Tuning a minibinder against a Chitinophaga DUF4840 protein

The starting design was a 76-residue minibinder that laid its second and third helices against strands and loops of its target, a DUF4840 domain-containing protein from Chitinophaga. All the structures and binding outcomes here were computed, and none was measured.

Target sequence: MRKYFLLIAAIALTFAACTKESGVGGGTNNPGDSTSTPGNGSGSNGGGKTADSVVTFTDLKFSLTPGNESYGRAFSSFKGKVYPDKEIPDTMGKYIDVFFNNFGANSMFFASANDATVDLRIPGTLTTLVRNYVPVDTFDVSAFDTIMHASTIKKLTIKTDDQSFATADLPLVVFFQNGFGKKGIIKVKALSTDYIIADVKVTY

Starting binder: QYPENHTEEEYEAALAEADEKLKPVKVSDPREAQPAVSRVLRPFFREHKEFNNYDDGVFLYNRSLERFEAQGFVPQ

Backbone model:
């Protein structure tokens, strides 16, 4: 894995993040599930806090190696977990928000768990819309940590692209809308040895 | 070095198909090569499930990118 960093450094002099990017994403499915029991102490919104809630997951690890037993590829915001390939329960397919895949450090991407390039057969998966390329003019990755309100994420239009990202592009963001209509943003922070490290913010 | 899942002829046929799909794509900025190849190969792997595995994917992507980079830029 350290050889990726050496290769990326050489390429980064000429192949830093691409400026010519495709499209925007869109989604229509509405999530019907809360993965937490939210507390609404003051009640100033009449118990409707979930309409503006953001759930944050930090330092999630996604394996570049299929079948890795320590680091998974299938993320569920409903469980807050990245499932290793062999540990995905048969009932979890519809709750997989994104599946991480790659063809090496120069072609990493998130996909819907039912995408034809996913090399696992996961029963019951729903289609997630995934935008892997988000230009800095559309959303600056530095703004990820400042997101406090679901309305910021719910306004995004997410349309699946056929894009990928490389180590030289990090840090960056990926947008998704899962099969329940729940929208999220992934901040991909780094590649370490044989996995990426990412944070995720998801709306209700 | 070709992966072991298919014959050398089969890999070269796959690379030739990718090259044909990349032929009309013109880039003047080297930074555009990776997204151009990605836009061709992600659908390619949906169409060609026989190559939908890690070793074949890495090989075909990296070799297609290398071949595109050798041909796809305007030198001046």
């Amino acid at each position: 894995m350290r050889k990726y960093f050496l290769l990326i450094a050489a390429i980064a002099l000429t192949f830093a993040a691409c400026t010519k990017e495709s499209g925007v994403g869109g989604g229509t499915n509405n999530p019907g599930d809360s993965t937490s029991t939210p507390g609404n102490g003051s009640g100033s919104n009449g118990g409707g806090k979930t309409a503006d809630s953001v759930v944050t997951f930090t330092d999630l690890k996604f394996s570049l190696t299929p079948g890795n037993e320590s680091y998974g590829r299938a993320f569920s915001s409903f469980k807050g977990k990245v499932y290793p390939d062999k540990e995905i329960p048969d009932t979890m397919g519809k709750y997989i928000d994104v599946f991480f895949n790659n063809f090496g450090a120069n072609s990493m991407f998130f996909a819907s768990a039912n995408d034809a390039t996913v090399d696992l057969r996961i029963p019951g998966t729903l289609t997630t819309l995934v935008r892997n390329y988000v230009p800095v003019d559309t959303f600056d990755v530095s703004a990820f940590d400042t997101i406090m309100h679901a309305s910021t994420i719910k306004k995004l239009t997410i349309k699946t692209d056929d894009q990928s990202f490389a180590t030289a592009d990090l840090p960056l963001v990926v947008f998704f809308q899962n099969g329940f209509g729940k929208k999220g943003i992934i901040k991909v922070k780094a590649l370490s040895t044989d996995y990426i490290i990412a944070d995720v913010k998801v709306t209700y | 070095q070709y992966p072991e899942n298919h014959t050398e002829e089969e890999y070269e046929a796959a690379l030739a198909e990718a090259d044909e799909k990349l032929k009309p794509v013109k880039v003047s900025d080297p930074r555009e090569a990776q997204p151009a190849v990605s836009r061709v190969l992600r659908p390619f792997f949906r169409e060609h499930k026989e190559f939908n595995n890690y070793d074949d994917g890495v090989f075909l992507y990296n070799r297609s990118l290398e071949r595109f980079e050798a041909q796809g830029f305007v030198p001046q």

Helix 2 made mostly polar contacts. Its Gln34 and Ser38 hydrogen-bonded to target Ser164, Arg42 formed a salt bridge with target Asp115, and Arg46 paired with both Asp115 and Asp162. Binder Phe45 and Val58 rested against target Phe103, while Tyr54 and Tyr61 made further contacts from helix 3. Each step below began from the baseline, meaning the best design up to that point.

1. Val58→Leu lengthened a helix 3 side chain that leaned on target Phe103. With this swap, predicted binding ended up worse, so valine stayed. Leucine only grazed target Phe103 and Gly104, and the binder shifted, losing two hydrogen bonds and the salt bridge from Arg42 to target Asp115. The larger side chain probably did not fit the original pose.

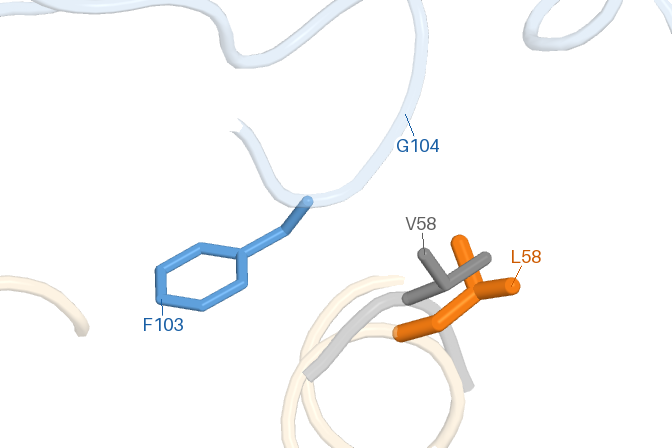
Val58→Leu beside target Phe103 and Gly104, with the old side chain in gray, the new one in orange and target residues in blue. Dashes in these pictures mark polar contacts in a single prediction; the description keeps to bonds found in a majority of the models.

2. Tyr61→Phe removed the hydroxyl from a helix 3 residue that lay against target Asn106 and Ser107 and hydrogen-bonded to the Asn106 backbone. The effect on predicted binding was strongly favorable, and this became the baseline. Phenylalanine kept the packing without the hydrogen bond. Burying a hydroxyl means stripping away its water, and that bond may not have repaid the cost.

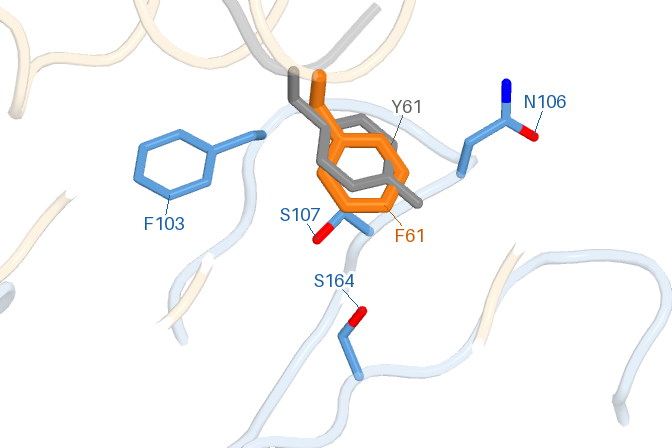
Tyr61→Phe with target Phe103, Asn106, Ser107 and Ser164.

3. Ser38→Gln + Arg42→Gln + Phe61→Glu changed both contact helices. Ser38 had bonded to target Ser164, Arg42 had paired with target Asp115 and touched Phe109, and Phe61 had covered target Asn106 and Ser107. Modelled binding trailed the baseline's by a wide margin, and the swaps were dropped. The variant could not be placed reliably, so its contacts are unknown. Losing a positive charge and adding a negative one near an acidic surface could have hurt, but no single swap can be blamed.

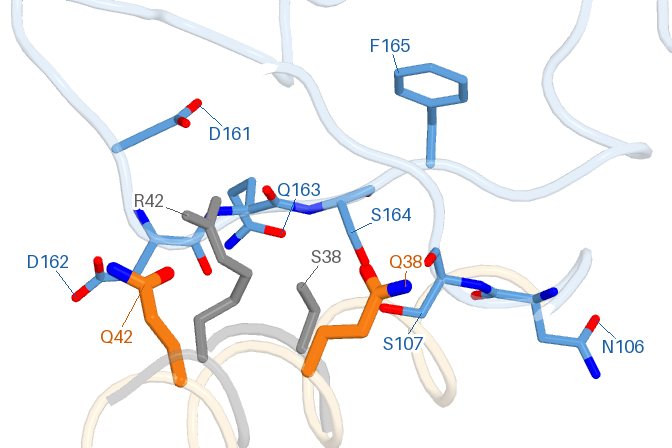
Ser38→Gln and Arg42→Gln, laid onto the earlier pose, with target Asn106, Ser107 and Asp161 through Phe165.

4. Arg39→Leu replaced a helix 2 residue that only brushed target Asp162 and Gln163. The variant was predicted to perform like the baseline, which was retained. Leucine was just as loosely engaged with that loop, and binder Tyr54 picked up a contact with target Asn102. The charge at position 39 apparently contributed little.

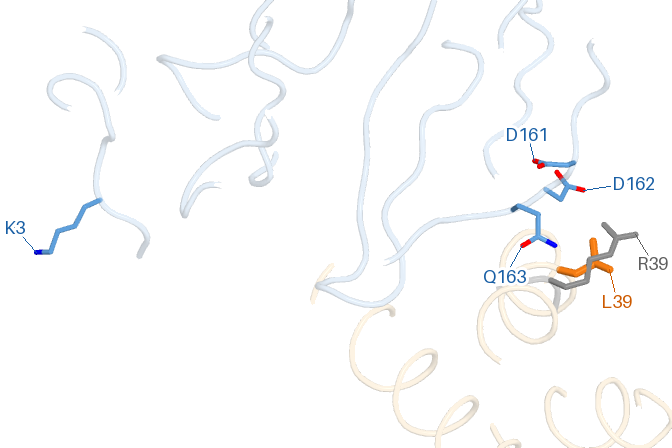
Arg39→Leu near target Asp161, Asp162 and Gln163.

5. Pro43→Gly took away a helix 2 ring that sat against target Asp162. This binder was expected to hold the target less avidly than the baseline, so proline stayed. Glycine made no lasting contact, and although a few contacts appeared elsewhere, binder Asn52 lost its hydrogen bond to target Thr117. Lost packing and a floppier backbone are both plausible causes.

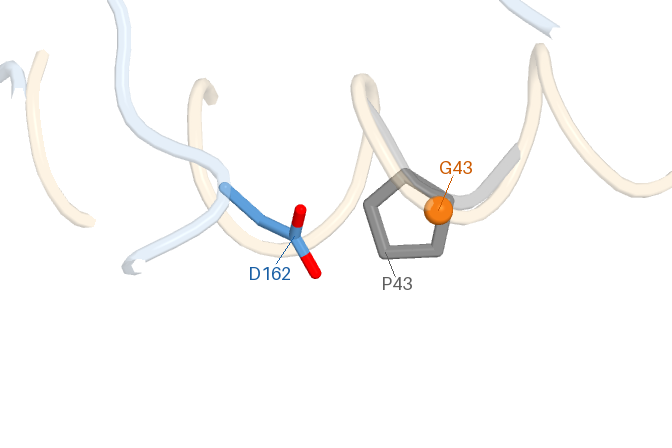
Pro43→Gly next to target Asp162.

6. Gly57→Ala added a methyl group where helix 3 scarcely reached target Phe103. Computed binding ended up better, and the swap was carried forward. Alanine pressed against Phe103, as did binder Arg42, and Ser38 gained a hydrogen bond to the backbone of target Asp162. The methyl probably filled a small gap, and alanine's preference for helices may also have helped.

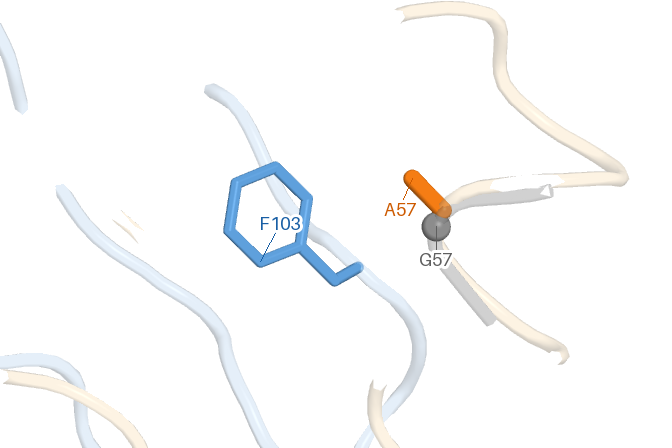
Gly57→Ala next to target Phe103.

7. Ser38→Tyr + Phe45→Ile + Asn52→His altered three contact points. Ser38 had hydrogen-bonded to target Asp162 and Ser164, Phe45 had met target Phe103, and the loop residue Asn52 had bonded to the target backbone at Ala116 and Thr117. The predicted effect was severely detrimental, and the baseline stood. No trustworthy pose emerged. Tyrosine may have been too bulky for the serine's place, though either of the other swaps could also have been responsible.

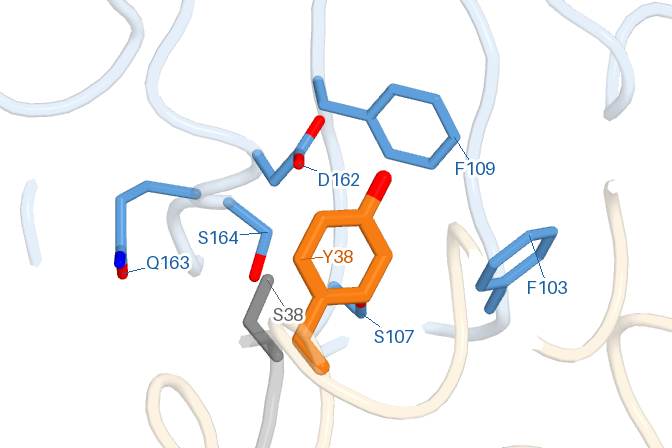
Ser38→Tyr among target Phe103, Ser107, Phe109 and Asp162 through Ser164.

8. Arg42→Val shortened a well-connected helix 2 residue. The arginine had touched target Phe103, Phe109 and Asp162, paired with Asp115, and hydrogen-bonded to the backbone of Asp161 and Gln163. Predicted binding fell behind the baseline's, so arginine stayed. Valine kept only the Asp162 contact, presumably because it lacked the reach and charge for the rest.

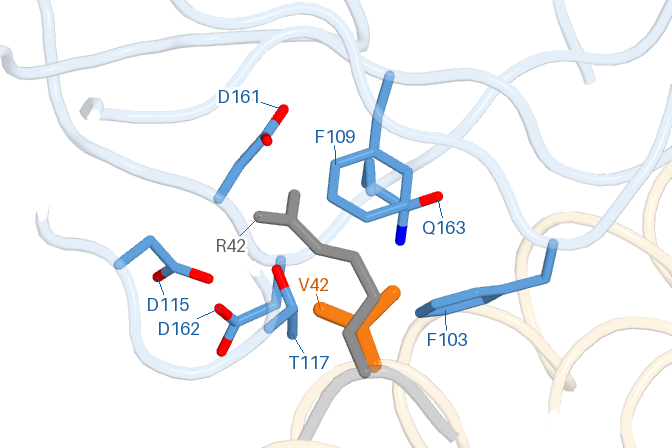
Arg42→Val with target Phe103, Phe109, Asp115, Thr117 and Asp161 through Gln163.

9. Tyr54→Met replaced a helix 3 ring that contacted target Arg2, Leu64 and Pro66 and hydrogen-bonded to Leu64 and Asn102. In the predictions it performed much like the baseline, and it was not adopted. Methionine lay against target Pro66 and Asn102 without either hydrogen bond, suggesting that nonpolar packing was enough here.

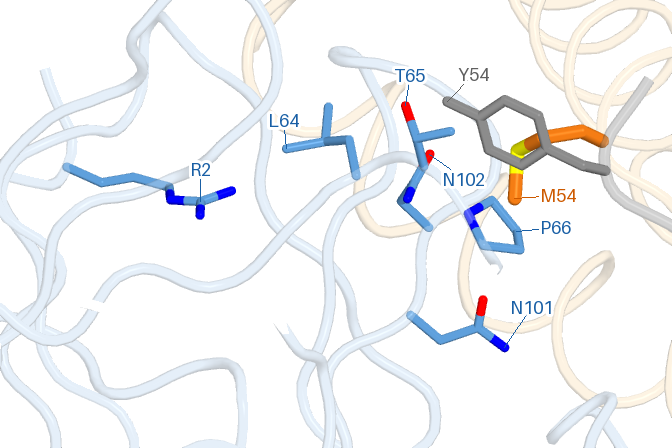
Tyr54→Met with target residues including Arg2, Leu64, Pro66 and Asn102.

10. Phe61→Met put a flexible chain in place of the ring covering target Phe103, Asn106 and Ser107. The variant was expected to bind far less avidly than the baseline and was set aside. Methionine reached Phe103 and Ser107 but not Asn106. Binder Ser38 also lost its bonds to the backbone of target Asp162 and Ser164, gaining one to Ser107. A flat, rigid ring at position 61 may help seat the neighboring helix too.

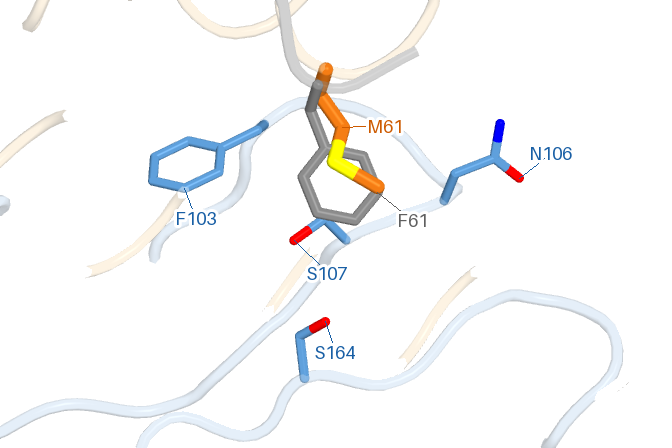
Phe61→Met with target Phe103, Asn106, Ser107 and Ser164.

11. Pro35→Arg + Lys49→Arg + Glu69→Met changed helix 2, the following loop and helix 3, respectively. Pro35 had skimmed target Gln163, and the other two had no stable target contact. Predicted binding ended up better, and all three entered the baseline. Arg35 lay against target Tyr133 and Gln163, its backbone hydrogen-bonding to the latter. Binder Arg31 gained a salt bridge with target Asp169, and Arg39 a backbone hydrogen bond with target Asp162. Met69 stayed off the interface, while Arg49 sat near the like-charged target Arg121. The contacts make Arg35 a plausible contributor, but it was never tested alone.

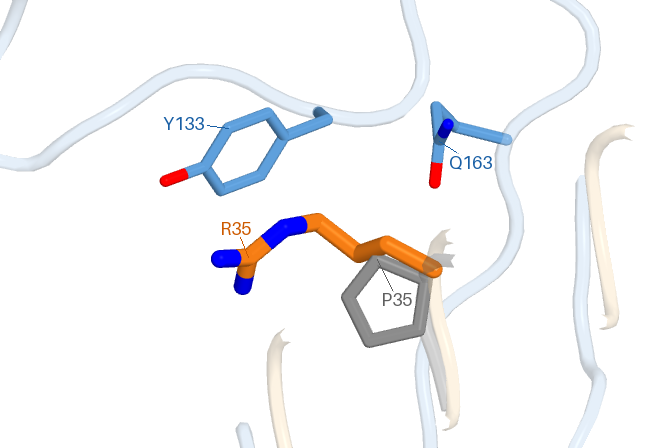
Pro35→Arg beside target Tyr133 and Gln163.

12. Ala18→Val enlarged a helix 1 residue with no regular target contact. The effect on modelled binding was detrimental, so alanine stayed. Valine did not engage the target either, yet binder Gln34 lost its hydrogen bonds to target Asn106 and Ser164 as other contacts rearranged. Direct contact cannot explain this, though a branched side chain might have disturbed the binder's own helix packing.

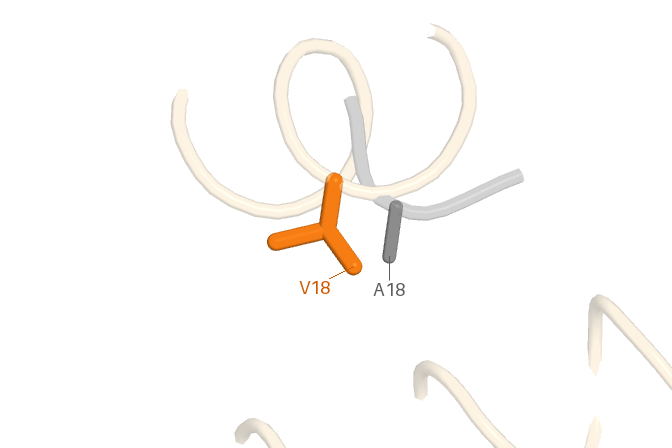
Ala18→Val, with no target residue close enough to draw.

13. Arg42→Val came up again on the updated baseline, where the arginine still paired with target Asp115, touched Phe103 and Phe109, and held the loop around Asp162. This time predicted binding resembled the baseline's, and arginine was retained. Valine again touched only Asp162. Binder Leu65 gained a contact with target Asn106, while Ser38 lost two bonds to the target backbone. The contacts added in step 11 may have made Arg42 more dispensable than it was in step 8.

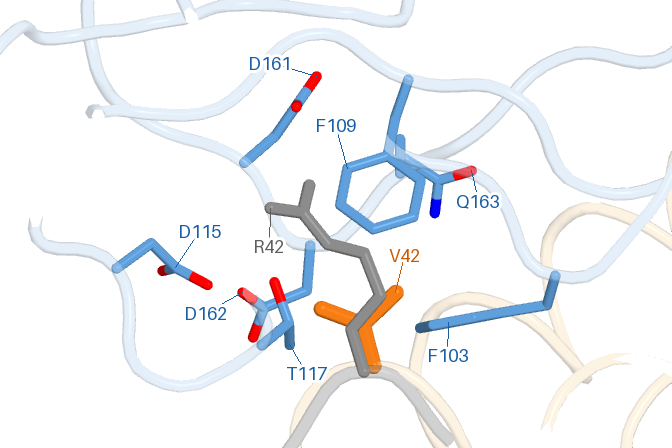
Arg42→Val amid target Phe103, Phe109, Asp115, Thr117 and Asp161 through Gln163.

14. Leu60→Phe placed a ring at a helix 3 position that had no persistent target contact. The variant underperformed the baseline in the predictions and was dropped. Phenylalanine also stayed clear of the target. Binder Arg35 gained a salt bridge with target Asp169, but Gln34 lost the same hydrogen bonds as in step 12. The cause was probably indirect, perhaps extra bulk nudging the helices.

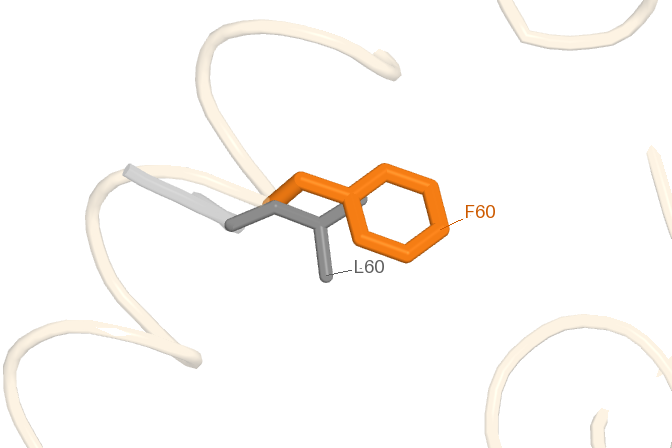
Leu60→Phe, with no target residue within drawing range.

15. Leu41→Met exchanged a helix 2 side chain that made glancing contact with target Phe103. This binder was expected to bind about as avidly as the baseline, so leucine stayed. Methionine touched Phe103 just as lightly, which likely explains the tie. Binder Arg49 no longer sat close to target Arg121, with no evident benefit.

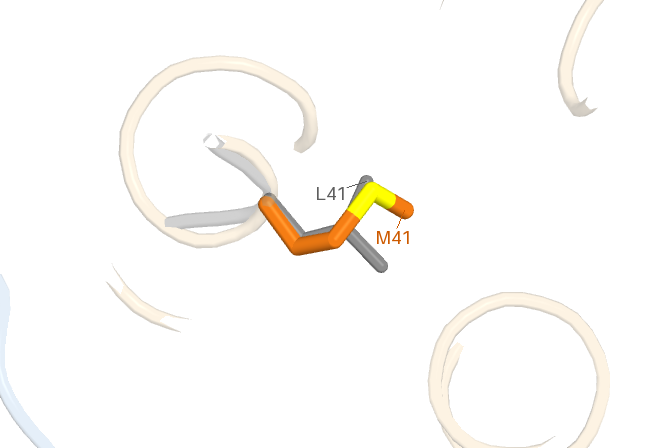
Leu41→Met, with the old binder laid onto the new pose and no target residue near enough to draw.

The best design was the one from step 11, carrying Pro35→Arg + Lys49→Arg + Gly57→Ala + Tyr61→Phe + Glu69→Met. It was predicted to bind far better than the start, with a confidently modelled interface.

Final binder: QYPENHTEEEYEAALAEADEKLKPVKVSDPREAQRAVSRVLRPFFREHREFNNYDDAVFLFNRSLERFMAQGFVPQ

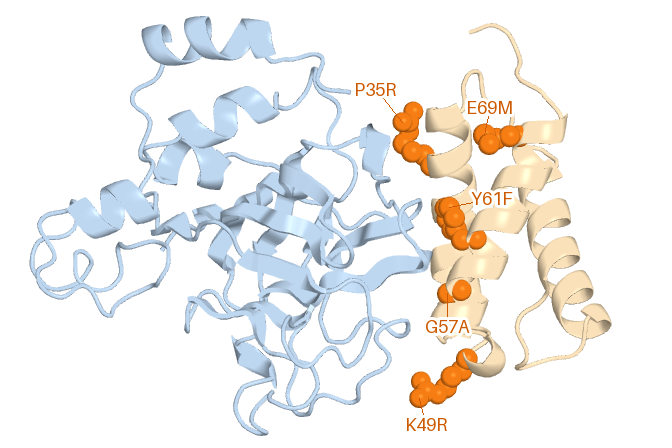
The whole final complex, with the target in pale blue, the binder in pale orange and side chains that differ from the start as orange spheres.

Against this target, the predictions favor a closely fitted nonpolar patch around its Phe103. On the binder, that means phenylalanine at 61 over tyrosine or methionine, alanine at 57 over glycine, and valine at 58 over leucine, with Phe45 alongside. Positions 39, 41 and 54 each tolerated the one alternative tried.

They also favor a polar, arginine-rich helix 2 facing target Asp115, Asp162 and Asp169. Binder Arg31, Arg42 and Arg46 supplied salt bridges, Arg35 and Pro43 added packing, and Gln34, Ser38 and the loop's Asn52 hydrogen-bonded to the target backbone. Most of these were never changed alone, and the need for Arg42 depended on the rest of the design. The predictions argue against glycine at 43, against replacing several established contacts at once, and against extra bulk at 18 or 60, even though neither position held the target directly.